Target, a Rap1a immunity protein domain-containing protein from Pseudoduganella plicata: MTGQRLIHDMKADPRTGHNAVQRERAMGYLDGVMDAGAGTIWCPGRKDIPHELNYEVTDDIALLGPEKLKGNAAQLVLAALAAHYPCKPSRGKQ

Starting nanobody (VHH): QVQLVESGGGLVQAGGSLRLSCAASGSNFLLPDVGWYRQAPGKQRELVAVIKISGRTDYADSVEGRSTISSDNAKNTVYLQLSSLKPEDTAVYYCNAAALLLGPGLTVGDYWGQGTQVTVSS

Modelled complex:
């Protein structure tokens, strides 16, 4: 799916039954992508990973603008995760 | 593979400005994290500025208020605008990127450019 579709489905009002189904599908998509990249693309070994990581990643992707959001949602998710939880130490901050 | 090429360095008078560019090239990649570093002769390399794919930025204290990091996603290029330049800003400036490679064997690599010389005269 596109980044735009992922953002739309994650941010839709869940009180509507159709939106709730779409949002659950988007959550499963995010979970699958995060699992596939864990330990190689991003490193969840840090102890302070928030329970709302799916929403945090969604908010970061939403900031990319419409041209980037036409891209592959899985790739955008992995790039956002790699920025938050790199497998290497943060740049210049030790 | 990703290649980073810096440009825009040169000789400039104190108080002047320069815009450094870091052009990333390669096939099928994203840049979660791009940073500018500098190294003066006899000194350790230091972070100058960083930009995340989200657009979030962070700056070293030594250049805060005198530098701006930005990106042009369409060109895969990151810029460092330096202003109010001082002789102590003289250094080789390096671009460094975490690159997500989207080919077979999906990985994140760490890449460095060759550097561009900035010389601030006095």
């Amino acid at each position: 799916m596109t980044g735009q579709r992922l953002i739309h489905d994650m941010k839709a009002d869940p009180r509507t039954g159709h939106n709730a189904v779409q949002r659950e599908r988007a959550m499963g998509y995010l979970d699958g992508v995060m699992d596939a990249g864990a330990g190689t693309i991003w490193c969840p070994g840090r102890k302070d990973i928030p329970h709302e990581l799916n929403y945090e990643v969604t908010d970061d992707i939403a900031l990319l603008g419409p041209e980037k959001l036409k891209g592959n949602a899985a790739q955008l998710v992995l790039a956002a995760l790699a920025a938050h939880y790199p497998c290497k130490p943060s740049r210049g901050k030790q | 593979q990703v290649q980073l090429v810096e440009s825009g360095g040169g000789l400039v008078q104190a108080g002047g400005s320069l815009r450094l560019s870091c052009a990333a090239s390669g096939s099928n990649f994203l840049l979660p994290d791009v940073g500018w570093y500098r190294q003066a002769p006899g000194k350790q390399r230091e972070l100058v500025a960083v930009i995340k794919i989200s657009g979030r930025t962070d700056y070293a204290d030594s250049v805060e208020g005198r530098s701006t990091i930005s990106s042009d996603n369409a060109k895969n290029t990151v810029y460092l605008q330096l202003s109010s330049l001082k002789p102590e800003d003289t250094a080789v400036y390096y671009c460094n990127a975490a690159a997500l490679l989207l080919g077979p064997g999906l990985t994140v690599g760490d890449y460095w450019g060759q550097g561009t010389q900035v010389t601030v005269s006095s």

The site was a mostly helical face of the target, with a nonpolar patch around L78, A79, A82, A83 and the loop residue I41, bordered by polar D60, Q75, H84 and R91. Numbering ran sequentially along each chain, without an antibody scheme. All structures and binding effects here were computed, and only experiments could confirm them. The starting nanobody was the first baseline, and each mutant was built on and compared with the baseline then current.

With A98P in CDR3, predicted affinity was much lower. The alanine had only grazed target R91, and the mutant could not be placed reliably. Proline restricts the backbone and lacks an amide hydrogen, so it may have distorted the base of the loop.

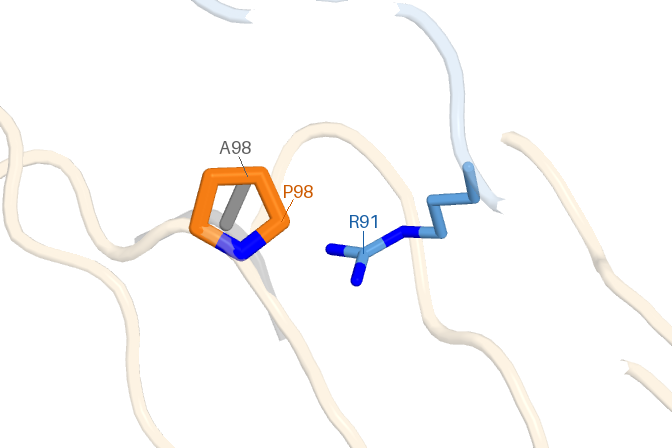
A98P overlaid on the baseline pose near target R91, with the old side chain gray, the new one orange and target residues blue. Here and below, any dashes link polar atoms that lie close in one sampled model; a bond that most other predictions lack is treated as absent in the text.

The CDR2 mutant I53V was expected to be a weaker binder. Isoleucine had rested against target A79, whereas valine, one carbon shorter, left the binding mode uncertain. A close fit against the helix probably mattered here.

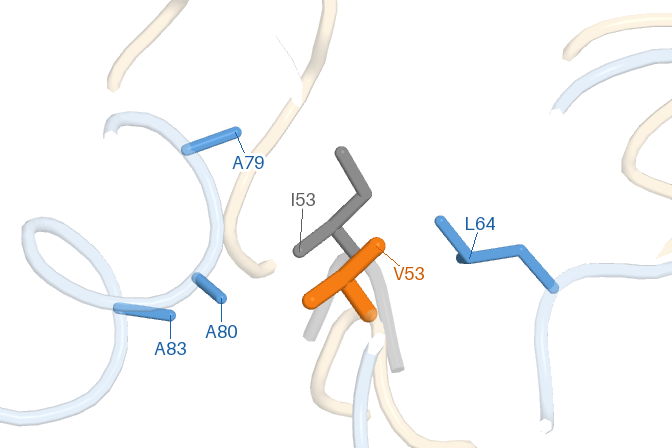
I53V with target L64, A79, A80 and A83.

Together, S54N and R56H in CDR2 and L100Q in CDR3 gave much lower predicted affinity. S54 had touched target D60, R56 had formed a salt bridge with it, and L100 had covered target I41, L78 and A79. No dependable pose remained. Losing the charge pair and putting an amide on a nonpolar patch were both plausible causes, but could not be separated.

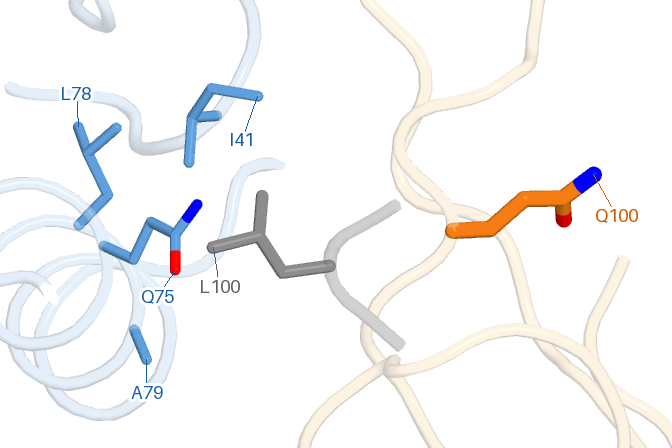
L100Q overlaid on the baseline pose, with target I41, Q75, L78 and A79.

Predicted affinity was lower for R56N alone. Short, neutral asparagine could not reproduce the salt bridge to target D60, and the complex became ill-defined, suggesting that the charge pair helped hold this baseline in place.

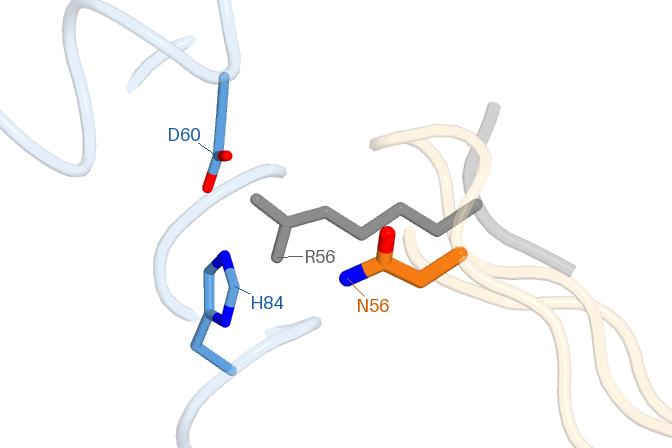
R56N with target D60 and H84.

V108D, in CDR3, was expected to be a weaker binder. Valine had made a hydrophobic contact with target I41, and no convincing arrangement emerged with aspartate. A carboxylate was probably costly to strip of water beside that isoleucine.

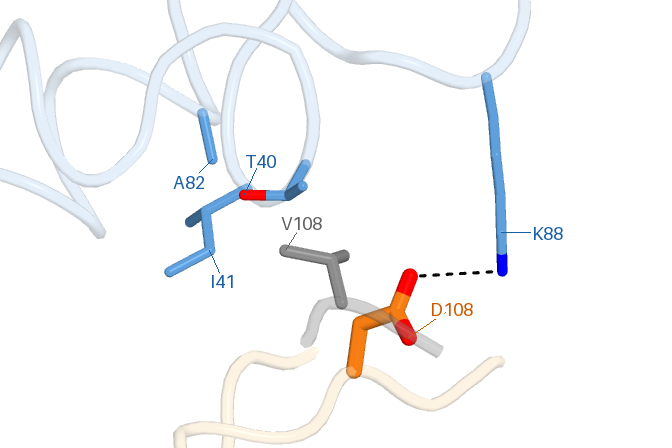
V108D with target T40, I41, A82 and K88.

For G35N in CDR1, predicted affinity was lower. The glycine had scarcely reached target R91, and the mutant's position on the target was unresolved. So faint a contact explained little, though an added side chain may have crowded its neighbors.

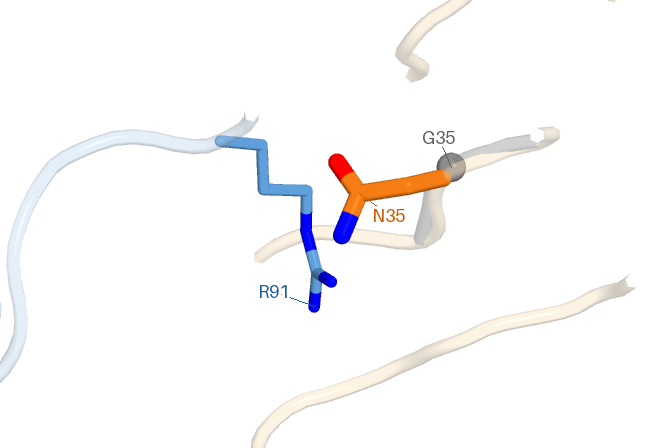
G35N overlaid on the baseline pose near target R91.

The CDR3 replacement T107Y left predicted affinity about the same. Threonine and tyrosine both merely brushed target I41, so the larger ring found no extra surface to cover. It was not kept.

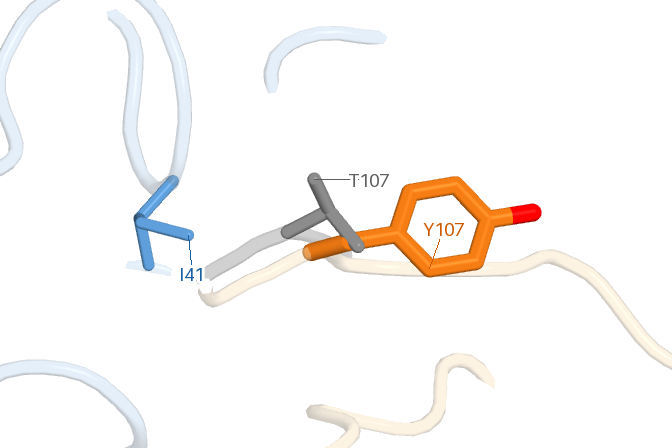
T107Y beside target I41.

L30A in CDR1 was expected to make a weaker binder. Leucine had lain across target Q75 and A79, and with alanine the docking was uncertain. A lone methyl group was presumably too short to fill that space.

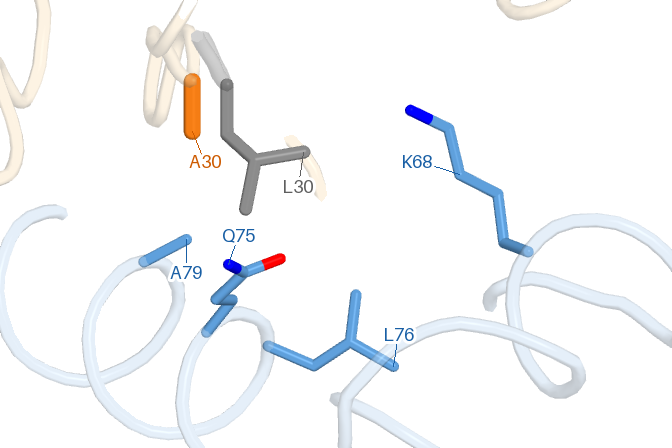
L30A with target K68, Q75, L76 and A79.

Predicted affinity was higher with D33T in CDR1. Aspartate had lain against target R91 in a salt bridge, while threonine only skimmed target A83. Hydrogen bonds from nanobody K52 to the target A83 backbone and from nanobody N96 to target R91 also disappeared. These losses did not explain the gain, although a neutral residue may have been easier to accommodate near the alanine patch. This mutant became the baseline.

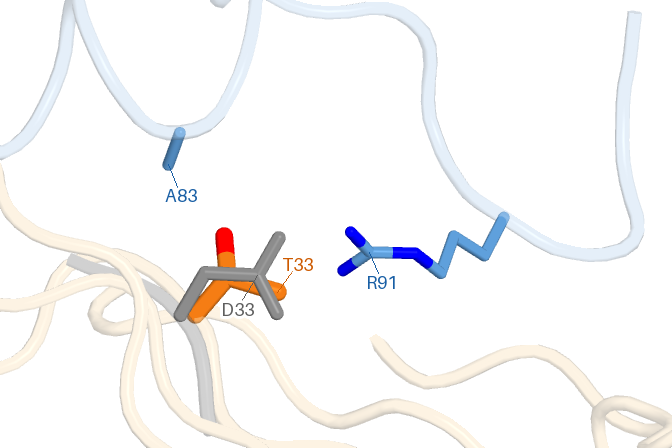
D33T with target A83 and R91.

I53L was expected to be a weaker binder. Isoleucine in this baseline met target L64 and A79, and so did leucine, leaving no obvious cause in the contacts. Taken with the valine result, this suggested that both the length and the branching of isoleucine suited the spot.

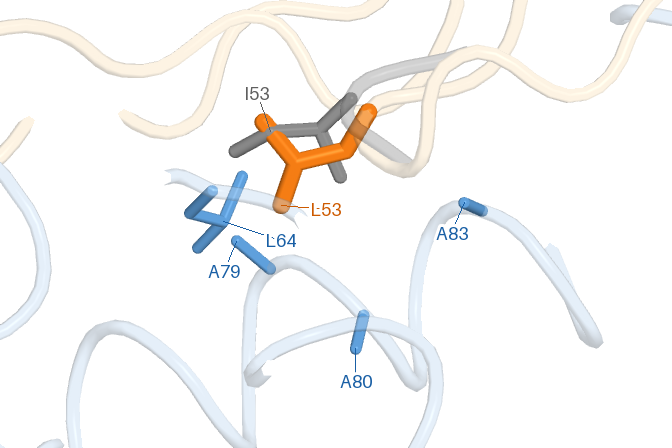
I53L with target L64, A79, A80 and A83.

Combining P32V in CDR1, S54D in CDR2 and D110E in CDR3 gave higher predicted affinity. Valine kept proline's nonpolar contacts with target A79, A82 and A83. D54 hydrogen-bonded to target H84, despite bringing a like charge close to target D60, which serine had touched. D110 had formed a salt bridge with target R91, but E110 had no consistent partner. Nanobody K52 also settled against target H84, while nanobody L30 left target A79. The new contacts with H84 may have helped, but no replacement was isolated. All three entered the baseline.

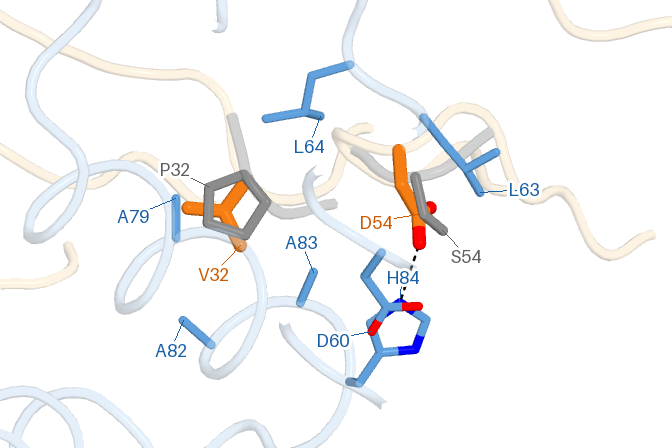
P32V and S54D with target D60, L63, L64, A79, A82, A83 and H84.

The mutant carrying V32F, T33H and I53E was expected to be a much weaker binder. V32 had sat on target A79, A82 and A83, T33 had just reached A83, and I53 had rested on A79. The mutant found no trustworthy orientation. Bulky rings and a charge all seemed ill suited to this close nonpolar fit, though their separate effects were unknown.

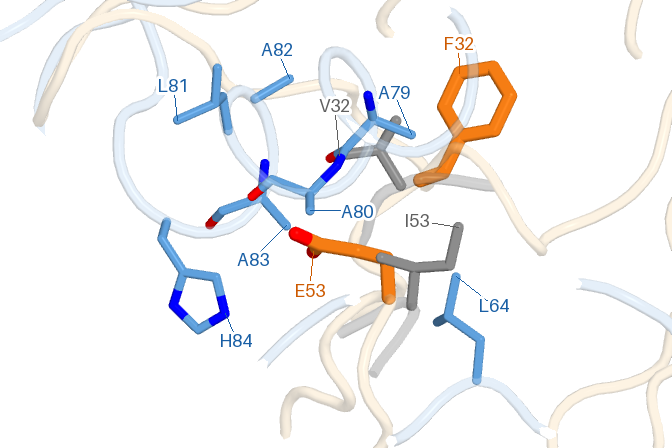
I53E and V32F overlaid on the baseline pose, with target L64 and A79 through H84.

When R56N was made in this newer baseline, predicted affinity was again lower. Asparagine lay against target H84, but that contact apparently did not make up for arginine's salt bridge to target D60.

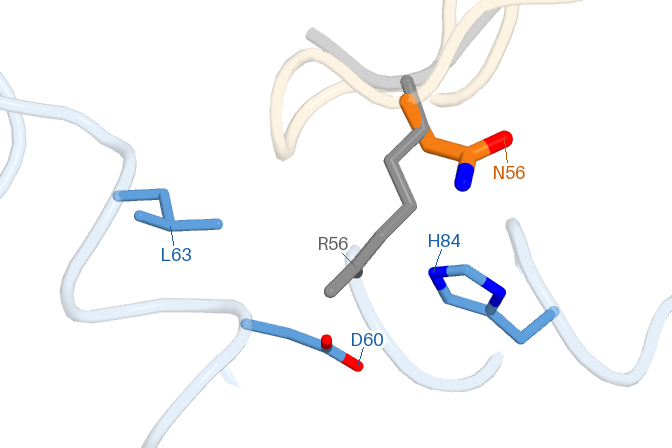
R56N with target D60, L63 and H84.

G105I in CDR3 was expected to be a stronger binder. Neither residue touched the target consistently, so the contacts offered no explanation. Replacing flexible glycine may have steadied the loop. The replacement joined the baseline.

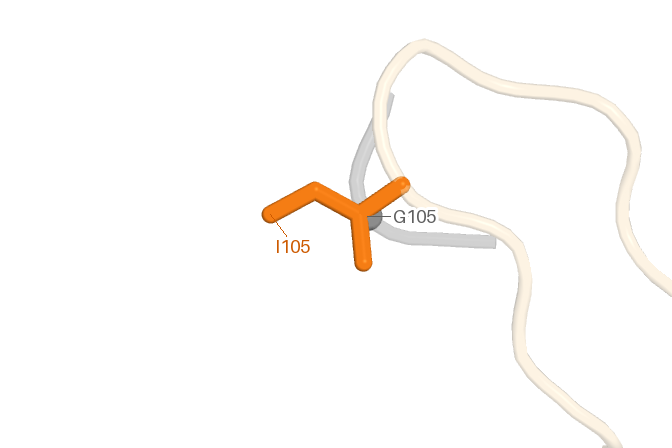
G105I, with no target residue close enough to draw.

Predicted affinity was essentially unchanged by L30I. Leucine's contact with target Q75 gave way to glancing contacts with Q75 and A79, and a salt bridge that nanobody E110 made with target K88 in this baseline was lost. Isoleucine seemed to supply the bulk that alanine had lacked, but it was not adopted.

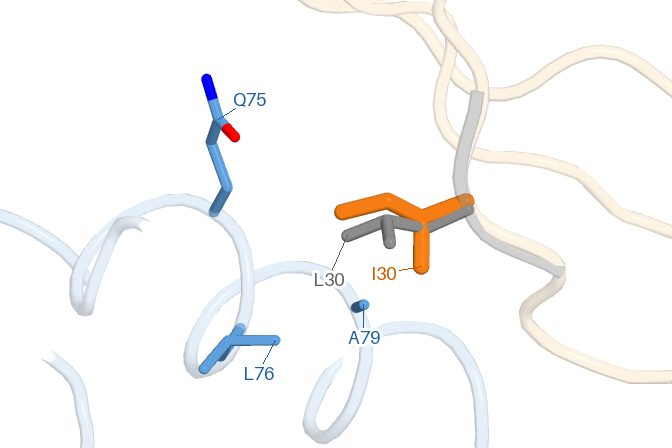
L30I with target Q75, L76 and A79.

With K52R and D58S in CDR2 and L106R in CDR3, predicted affinity was much lower. K52 had lain along target A83 and H84, D58 had no regular partner, and L106 had lightly touched target I41 and L78. How the mutant would sit was unclear. Arginine may have been too bulky at 52 or too polar at 106, but neither was tested alone.

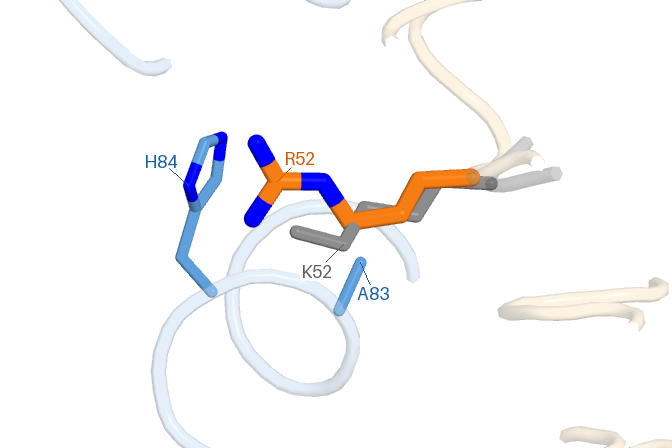
K52R with target A83 and H84.

R56E, L106Y and G109E together were expected to give a stronger binder. Where leucine had only grazed target I41 and L78, Y106 lay against target Q75 and L78 and hydrogen-bonded to Q75, a good match for a ring with a polar tip. E56 gave up the salt bridge to target D60 and just reached target H84, while position 109 in CDR3 still made no lasting contact. Nanobody D54 gained contact with target D60, nanobody L100 traded target Q75 for L78, and nanobody E110 lost its salt bridge to target K88. Tyrosine was a plausible contributor, but the gain belonged to the set, which showed that R56 was dispensable in this combination. All three were kept.

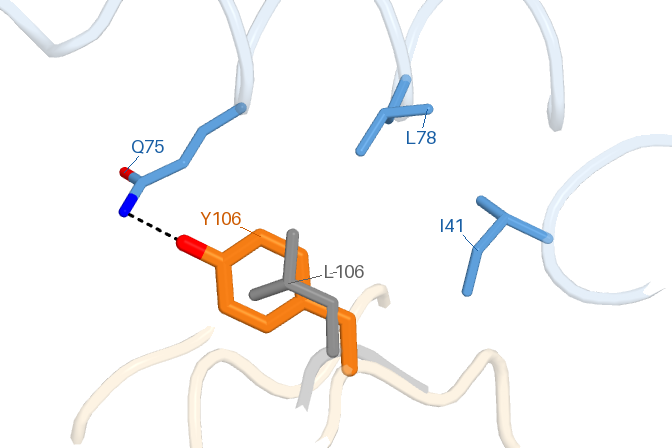
L106Y with target I41, Q75 and L78.

This mutant was the best design overall: QVQLVESGGGLVQAGGSLRLSCAASGSNFLLVTVGWYRQAPGKQRELVAVIKIDGETDYADSVEGRSTISSDNAKNTVYLQLSSLKPEDTAVYYCNAAALLLGPIYTVEEYWGQGTQVTVSS

It carried P32V, D33T, S54D, R56E, G105I, L106Y, G109E and D110E. Its predicted affinity was much higher than that of the starting nanobody, and its interface was modelled with confidence.

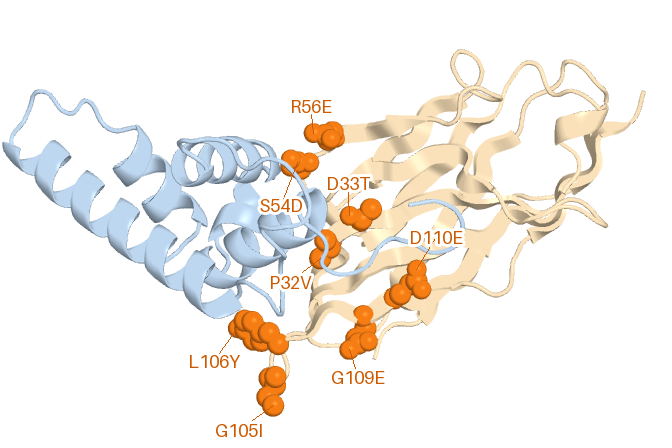
The final complex, with the target pale blue, the nanobody pale orange and side chains differing from the start as orange spheres.

Overall, the predictions favored closely fitting aliphatic side chains over the target's nonpolar patch. Nanobody V32 covered target A79, A82 and A83, I53 met L64 and A79, L100 spanned I41, L78 and A79, and V108 rested on I41. Isoleucine was preferred at 53, while leucine or isoleucine served at 30, beside target Q75 and A79.

At the rim, the favored design combined packing with polar contacts: nanobody Y106 and L102 at target Q75, K52 and D54 at target H84, N73 at target K68, and E110 and W112 at target R91, with E110 forming a salt bridge. Several of these were never varied alone, so their individual value remained uncertain. Threonine was preferred to aspartate at 33, and isoleucine to glycine at 105.

The predictions argued against shortening nanobody residues 30 or 53, placing aspartate at 108, and introducing proline at 98 or asparagine at 35 or 56. Combinations that put large rings, charges or amides onto the nonpolar patch also fared poorly. Salt bridges depended on context, since those from nanobody positions 33 and 56 were both given up in mutants with higher predicted affinity.